Client: My target is a glutaredoxin domain-containing protein from flowering plants: MALVTALVNERPVVIFSKSSCCMCYTIRTLISSFGANPTVYEVDEHPQGKQIEKELKGLGCKPSVPAVFIGEELIGGANEIMSLHLKGQLVPLLLNANAIWL

My starting antibody Fv is: VH: EVQLVQSGAEVKKPGESLKISCKGSGYTFTDASIGWVRQMPGKGLEWMGIINIEYSKIRYSPSFQGQVTISADKSITTAYLQWSSLKASDTAMYYCARAVRIDGKPAVDLWGQGTLVTVSS VL: DIVMTQTPLSSPVTLGQPASISCRSSQSLEDEEGNKLLSWLQQRPGQPPRLLIYEGSTRFSGVPDRFSGSGAGTDFTLKISRVEAEDVGVYYCMQLYEAPFTFGGGTKVEIK

Computed backbone of the complex, before any changes:
């Protein structure tokens, strides 16, 4: 868990992604549409990508990407983000993490 | 027409309370945030804080945290800046300003006319 | 907090001549998508500020094309190609990269 913890530290939004993942792009675009500036790690291109995927699976991420952290907390993957969005709860999370101001 | 109209100038004594207003019109008030900016006499601009109108989320600049209260009333499209106990050092021009996204990019695109607050014995 | 440093403090210019204002930030104002989260404001005497340029170089609606913004990273410039009498005032850069938003100290443009 040390690598993922270090990568999310002091960052309002972190998204672990793969470059070929359509759902990862959808989630990234959704979060960015509210004005967030997510830090995106493409795990298939990252030198330590295998370790990152191992740690994400250990946190319960299935599939391992997309994996979204807001305020240094694991929020979840695509289903969890879409559920929060449909409930009107995603924007408040972004505001509380200081990821957006508008 | 899209505008922010602020309440009139105030002359106050130290220790008095004050609430000044900023009324938005000509746009959907909940689509934007309202920030407050202080300009002391002869000085530059200082960001005080911002309120997201839709979610009522307020964020203060650290130097203003605990010094003022920001609020809004959606039903009358008005934002407020409030002091519980004014100091002479609060003498300044106060602007409200609208923060929006233009093609996804943040901008402060609309400013009120300003409210002059004078605090003296 | 991101510190914004403007130079010069005062820019007296001859009518019709260019003016150039520099703004330097204590950290990059570019996000990972290359957006430049820096705006320029004008405050004419006795008036509220108004938006001139956002996103580093994008001219706001209704702003004359003699105003142009440029720069990247930590260094940004506002240029007025031919100063007119109505351009007298104080100009501020403002970062919107992270809260709290912060302003430069201002540059007074005046006709000599």
């Amino acid at each position: 868990m040390a690598l993922v913890t270090a990568l999310v530290n002091e960052r309002p939004v972190v998204i672990f992604s793969k470059s070929s993942c359509c759902m990862c792009y959808t989630i990234r675009t959704l979060i960015s549409s509210f004005g967030a500036n997510p830090t995106v790690y493409e795990v298939d291109e990252h030198p330590q990508g295998k370790q990152i995927e191992k740690e994400l699976k250990g946190l319960g991420c299935k599939p391992s990407v997309p994996a979204v952290f807001i305020g240094e907390e694991l929020i979840g993957g695509a289903n969890e983000i879409m559920s929060l969005h449909l409930k009107g709860q995603l924007v408040p999370l972004l505001l509380n993490a200081n990821a957006i101001w508008l | 027409e899209v505008q922010l109209v602020q309440s009139g100038a105030e002359v106050k004594k130290p220790g008095e309370s004050l609430k000044i207003s900023c009324k938005g019109s000509g746009y959907t008030f909940t689509d934007a945030s309202i920030g407050w900016v202080r300009q002391m006499p002869g000085k530059g601009l200082e960001w005080m804080g911002i309120i997201n109108i839709e979610y009522s989320k307020i964020r203060y600049s650290p130097s203003f945290q605990g010094q003022v209260t920001i609020s809004a009333d959606k039903s009358i499209t008005t934002a407020y800046l409030q002091w519980s106990s004014l100091k002479a050092s609060d003498t300044a021009m106060y602007y409200c300003a609208r923060a929006v996204r233009i093609d996804g990019k943040p901008a402060v695109d609309l400013w009120g006319q300003g409210t002059l607050v004078t605090v003296s014995s | 907090d991101i510190v914004m440093t403007q130079t010069p403090l005062s820019s007296p210019v001859t009518l019709g001549q260019p003016a150039s204002i520099s703004c330097r930030s204590s950290q990059s104002l570019e996000d990972e998508e290359g957006n430049k989260l820096l705006s320029w404001l004008q405050q004419r005497p006795g008036q509220p500020p108004r938006l001139l340029i956002y996103e580093g170089s994008t001219r706001f609606s209704g702003v004359p094309d003699r105003f142009s913004g440029s720069g990247a990273g930590t260094d940004f410039t506002l240029k007025i190609s031919r100063v007119e009498a109505e351009d007298v005032g104080v100009y501020y850069c403002m970062q919107l990269y992270e809260a709290p938003f912060t302003f430069g100290g201002g540059t007074k443009v005046e006709i000599k």

Where do they meet?

Consultant: The heavy chain (HC) lies against a target helix carrying Val91, Pro92 and Leu95, and the tail ending in Trp101 and Leu102. The light chain (LC) also touches target Trp101, and both reach the target loop from Gly35 to Asn37. Numbering is sequential along each chain. Every structure and effect on binding here is a computed prediction, not a measurement.

Client: What does LC Asp31 to Gly do to binding?

Consultant: Nothing notable; predicted binding holds steady. This CDR-L1 position gives up most of its contact with target Asn37, while HC Arg101 gains a hydrogen bond to the target's Phe34 backbone. The aspartate seems dispensable, and the start remains the running best.

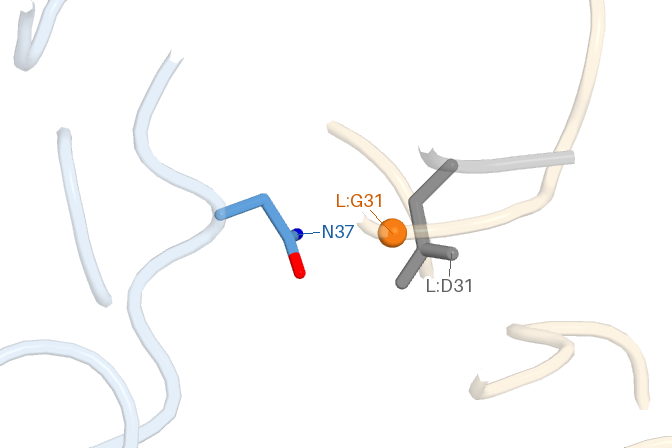
LC Asp31 to Gly beside target Asn37, with the old side chain gray, the new orange and the target blue. The close-ups each come from a single predicted structure, whose polar contacts are dashed; the text counts only contacts that most of the models share.

Client: Does combining HC Ser33 to Phe, Tyr55 to Ser and Arg59 to Glu retain, exceed or fall short of the running best's binding?

Consultant: It falls far short in the prediction. The original residues hydrogen-bond to target Trp101 and Asn98 and cover the helix. The variant cannot be placed reliably, so no single mutation takes the blame.

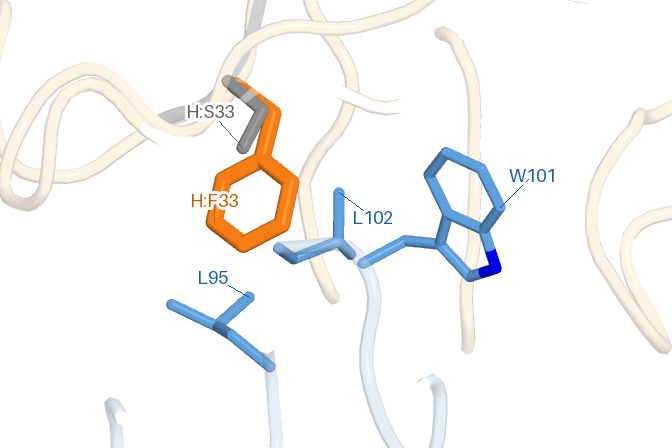
HC Ser33 to Phe, overlaid on the earlier pose, near target Leu95, Trp101 and Leu102.

Client: Does HC Tyr55 to Arg raise, lower or preserve binding?

Consultant: It lowers predicted binding. This CDR-H2 tyrosine rests on target Val91, Pro92 and Leu95. The variant's pose is uncertain, but a charge plausibly suits that nonpolar patch poorly.

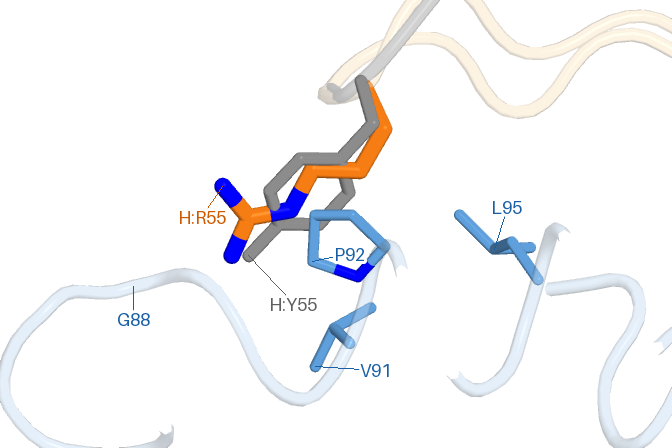
HC Tyr55 to Arg, overlaid on the earlier pose, near target Val91, Pro92 and Leu95.

Client: Would you keep or drop HC Ala32 to Ser with HC Arg101 to Phe and Pro106 to Ile?

Consultant: Drop it; predicted binding suffers badly. Beforehand, HC Arg101 hydrogen-bonds to the target's Gly35 backbone, HC Pro106 grazes target Leu102, and HC Ala32 has no stable contact. No dependable pose emerges to explain the loss.

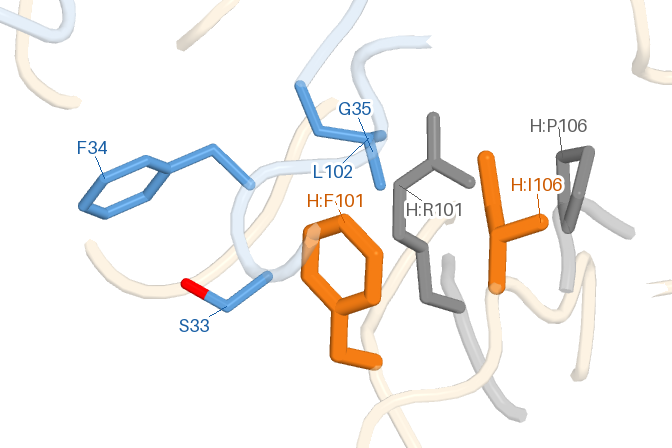
HC Arg101 to Phe and Pro106 to Ile near target Phe34, Gly35 and Leu102.

Client: I need something at least as good as the running best. Do HC Lys57 to His, HC Arg101 to Leu and LC Asp31 to Asn together clear that bar?

Consultant: Yes, and they are predicted to surpass it by far. HC His57 hydrogen-bonds to the backbone of target Leu95, whereas lysine bonded to target Asn96. In CDR-H3, HC Leu101 trades a backbone hydrogen bond for nonpolar contact with target Phe34. LC Asn31 and the LC Tyr97 backbone both gain hydrogen bonds to target Asn37, although HC Ser33 and Ile50 lose contacts with target Trp101. All three mutations carry forward, sharing the credit.

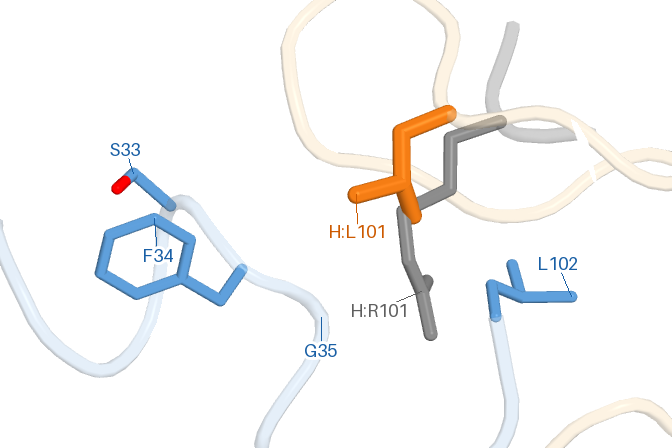
HC Arg101 to Leu near target Phe34, Gly35 and Leu102.

Client: What does LC Asn35 to Asp do?

Consultant: Modelled binding holds steady. Neither residue makes lasting contact with the target, so the added charge probably has little to act on. The running best stands.

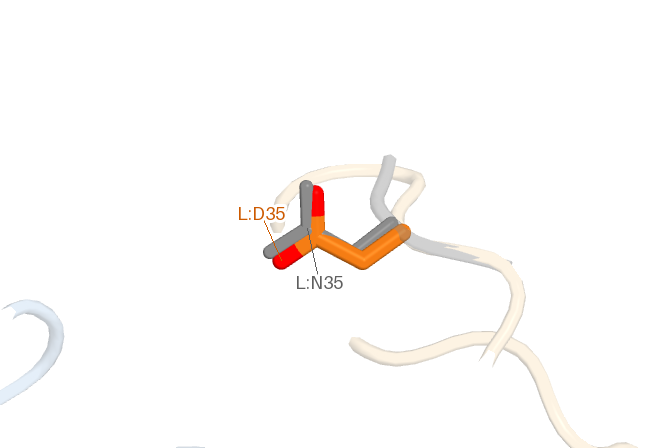
LC Asn35 to Asp, with no target residue close enough to draw.

Client: Does LC Leu37 to Arg match, exceed or trail the running best?

Consultant: It exceeds it in predicted binding and carries forward. Leucine only brushes target Asn37, while arginine hydrogen-bonds to that residue and to the target's Ala36 backbone. A long hydrogen-bond donor in CDR-L1 appears to suit the loop's polar groups.

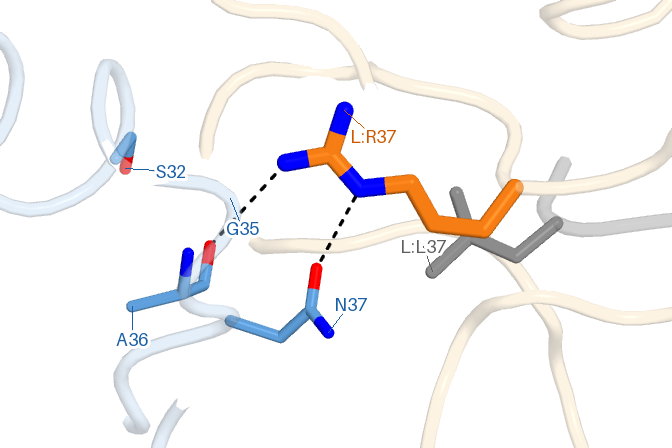
LC Leu37 to Arg near target Ala36 and Asn37.

Client: Tell me whether HC Leu101 to Arg raises, lowers or preserves binding.

Consultant: It sharply lowers predicted binding. Contact with target Phe34 disappears, HC Ser33 and Asn52 lose contacts with target Leu102, and LC Arg37 loses its bond to target Ala36. This reversal isolates the leucine's value, and suggests that its nonpolar fit helps seat the neighbouring loops.

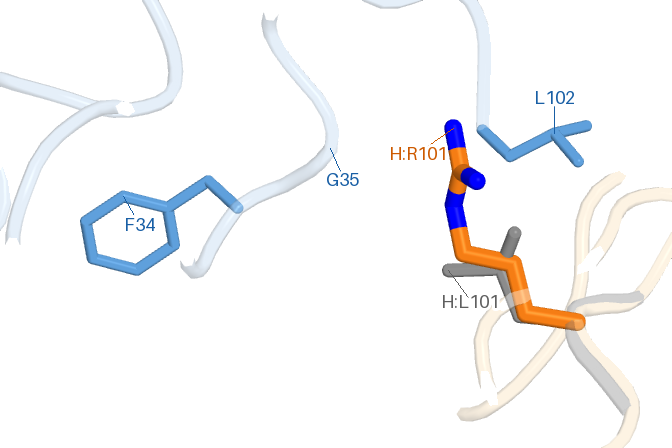
HC Leu101 to Arg near target Phe34, Gly35 and Leu102, with the old binder overlaid on the new pose.

Client: With LC Arg37 in place, would you keep LC Asn35 to Asp?

Consultant: Either way; predicted binding hardly shifts. Aspartate just skims target Ser32, where asparagine has no steady contact. The running best keeps asparagine.

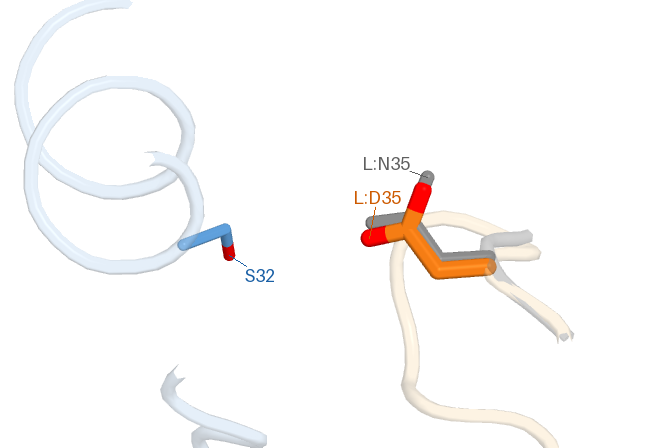
LC Asn35 to Asp near target Ser32.

Client: Is LC Tyr97 to Trp at least as good as the running best?

Consultant: Yes, it is predicted to match it, without replacing it. Both CDR-L3 residues lie against target Asn37 and hydrogen-bond to it through their own backbone, which may explain the tolerance. HC Pro106 gains contact with target Gly35, to no evident benefit.

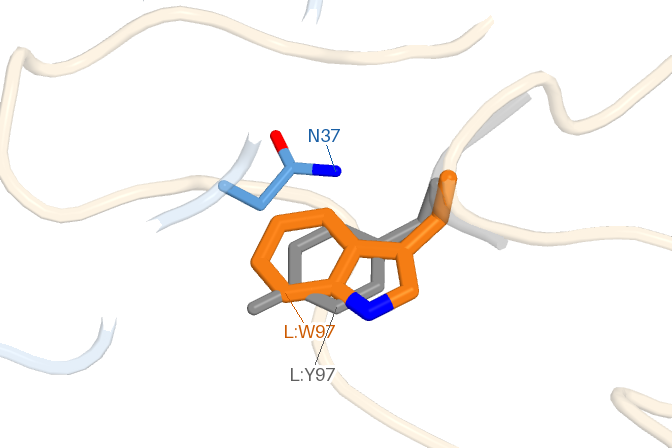
LC Tyr97 to Trp beside target Asn37.

Client: What does HC Leu101 to Tyr do to binding?

Consultant: It greatly weakens predicted binding. Tyrosine still touches target Phe34 and Leu102 and adds hydrogen bonds to both backbones, so the contacts don't explain the loss. Perhaps the site prefers something smaller and wholly nonpolar.

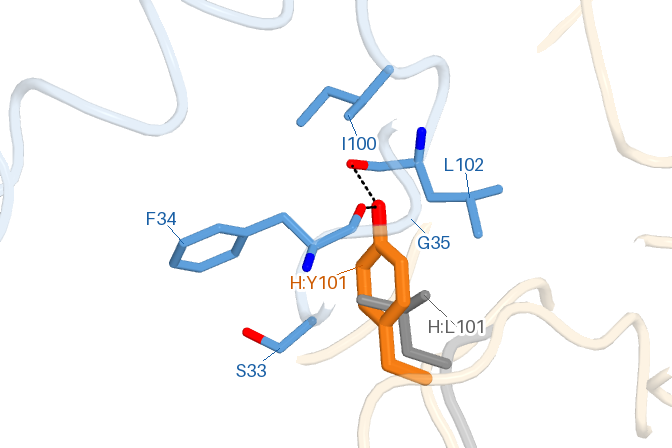
HC Leu101 to Tyr near target Phe34, Gly35 and Leu102.

Client: Does LC Phe101 to Leu retain, exceed or fall short of the running best's binding?

Consultant: It exceeds it, as modelled, and becomes the running best. This CDR-L3 position still touches target Trp101. The LC Leu96 backbone gains a hydrogen bond to that tryptophan and HC Ala99 meets target Leu102, though HC Asn52 loses its bond there. The smaller side chain may let the target's tail settle between the chains.

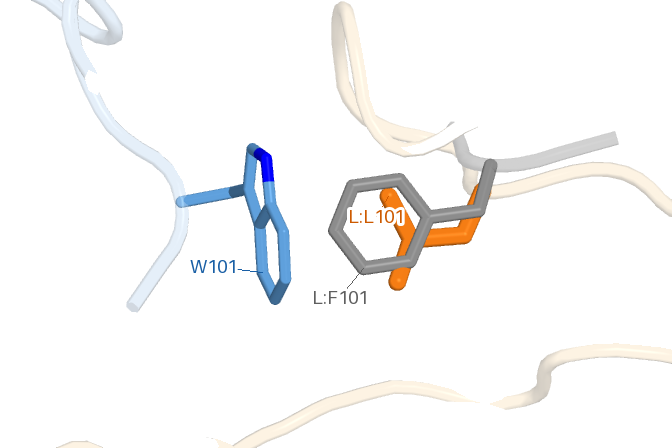
LC Phe101 to Leu beside target Trp101.

Client: Does HC Pro106 to Arg raise, lower or preserve binding?

Consultant: It lowers predicted binding steeply. Arginine keeps proline's contacts with target Trp101 and Leu102 and adds a bond to the target's Gly35 backbone, with further gains elsewhere. Contacts don't account for this result; proline's rigidity may help shape CDR-H3.

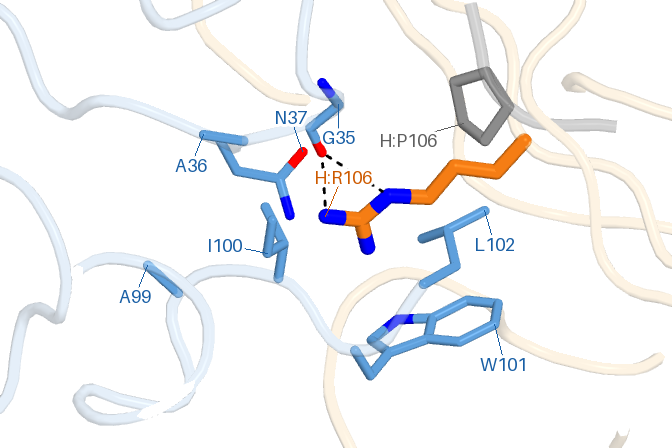
HC Pro106 to Arg near target Gly35, Trp101 and Leu102.

Client: Would you keep a variant with HC Tyr55 to Trp, HC Gly104 to Arg and LC Arg37 to His?

Consultant: Drop it; expected binding suffers. HC Trp55 misses target Val91, and LC His37 bonds to target Asn37 but no longer to Ala36. HC Arg104 leans on target Ser33, while contacts elsewhere with target Asn98 and Arg28 are lost. The mutations' effects can't be separated.

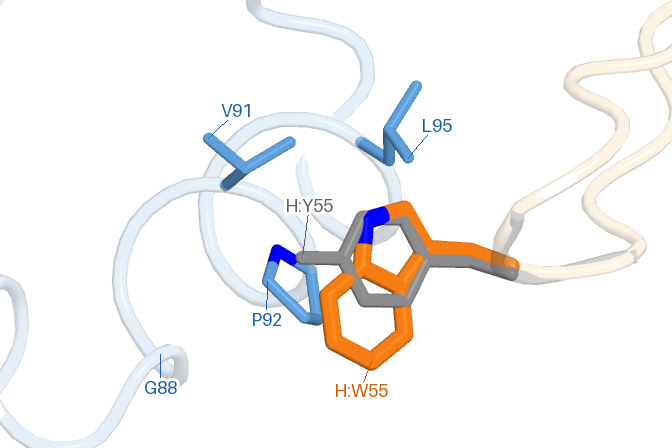
HC Tyr55 to Trp near target Val91, Pro92 and Leu95.

Client: Do HC Pro106 to Glu, LC Asn35 to Arg and LC Tyr97 to Phe together at least equal the running best?

Consultant: No, predicted binding falls far short. All three positions keep their contacts, but LC Glu33 loses its salt bridge to target Arg28, and HC Ala99 parts from target Leu102. The harm may therefore be indirect.

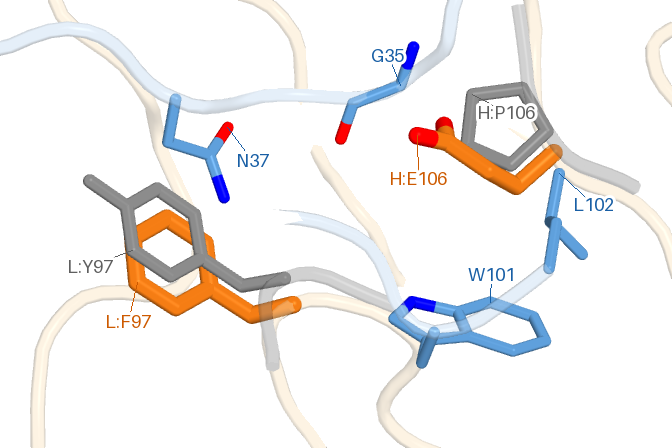
HC Pro106 to Glu and LC Tyr97 to Phe near target Asn37, Trp101 and Leu102.

Client: What does LC Tyr97 to Phe do alone?

Consultant: Nothing notable to predicted binding, so the running best stands. The packing and backbone hydrogen bond with target Asn37 survive without the hydroxyl. That points toward the other two mutations, or the combination, in the previous variant.

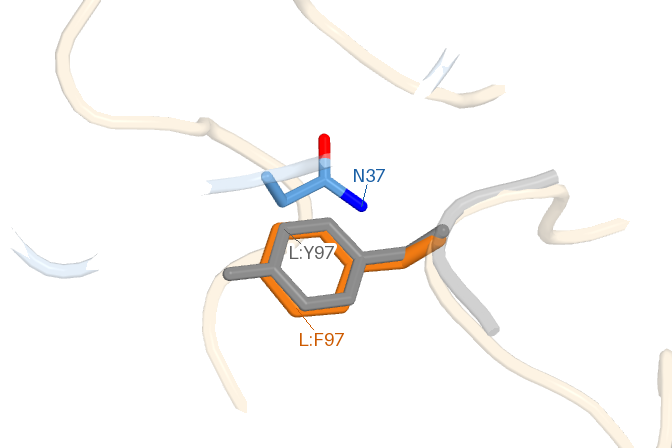
LC Tyr97 to Phe beside target Asn37.

Client: Does HC Ser33 to Leu with LC Glu33 to Gln and LC Glu98 to Tyr match, exceed or trail the running best?

Consultant: It trails far behind in predicted binding, with no trustworthy pose. In the running best, HC Ser33 touches target Leu102, LC Glu33 pairs with target Arg28, and LC Glu98 grazes target Trp101. Crowding the tail or removing the charge pair could be responsible, but neither is isolated.

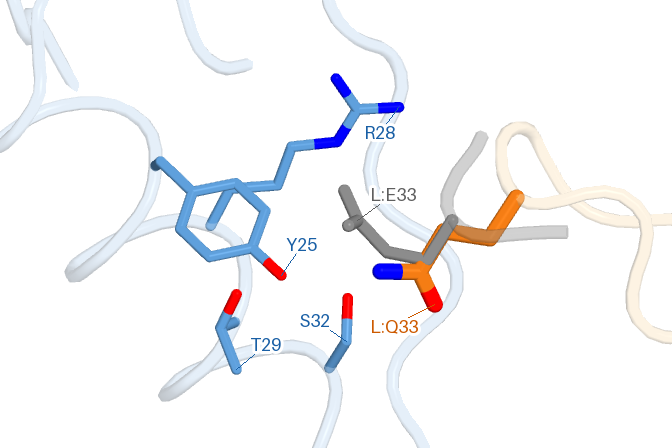
LC Glu33 to Gln near target Tyr25, Arg28, Thr29 and Ser32.

Client: Does HC Tyr55 to Phe raise, lower or preserve binding?

Consultant: It preserves predicted binding. Phenylalanine covers the same target Val91, Pro92 and Leu95, and HC His57 adds contact with target Asn96. The ring seems to matter more than the hydroxyl. Tyrosine stays.

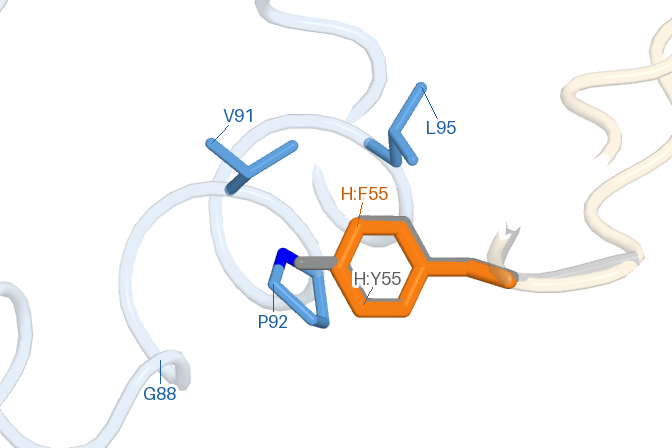
HC Tyr55 to Phe near target Val91, Pro92 and Leu95.

Client: Which design comes out best overall?

Consultant: The one with HC Lys57 to His and Arg101 to Leu, plus LC Asp31 to Asn, Leu37 to Arg and Phe101 to Leu. It has a confidently modelled interface and is predicted to bind far better than the start: VH: EVQLVQSGAEVKKPGESLKISCKGSGYTFTDASIGWVRQMPGKGLEWMGIINIEYSHIRYSPSFQGQVTISADKSITTAYLQWSSLKASDTAMYYCARAVLIDGKPAVDLWGQGTLVTVSS VL: DIVMTQTPLSSPVTLGQPASISCRSSQSLENEEGNKRLSWLQQRPGQPPRLLIYEGSTRFSGVPDRFSGSGAGTDFTLKISRVEAEDVGVYYCMQLYEAPLTFGGGTKVEIK

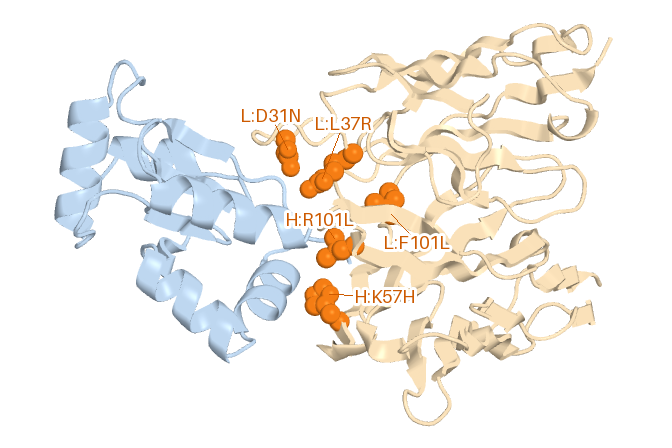
The whole final complex, with the target pale blue, the binder pale orange and side chains that differ from the start as orange spheres.

Client: So what does this target want from a binder?

Consultant: Around target Phe34, Trp101 and Leu102, the predictions favor modestly sized nonpolar residues: HC Leu101, HC Pro106 and LC Leu101. On the target helix they favor tyrosine or phenylalanine at HC position 55, with HC His57 and Arg59 supplying nearby hydrogen bonds.

At target Ala36 and Asn37 they favor hydrogen-bond donors, most clearly LC Arg37, alongside LC Asn31, while LC position 97 accepts tyrosine, phenylalanine or tryptophan. Keeping HC Ser33 small and LC Glu33 opposite target Arg28 looks prudent, though only combined mutations support that.

The predictions argue against arginine at HC positions 55, 101 and 106, and tyrosine at HC position 101. Where the target is nonpolar, a well-fitting side chain appears to be worth more than extra hydrogen bonds.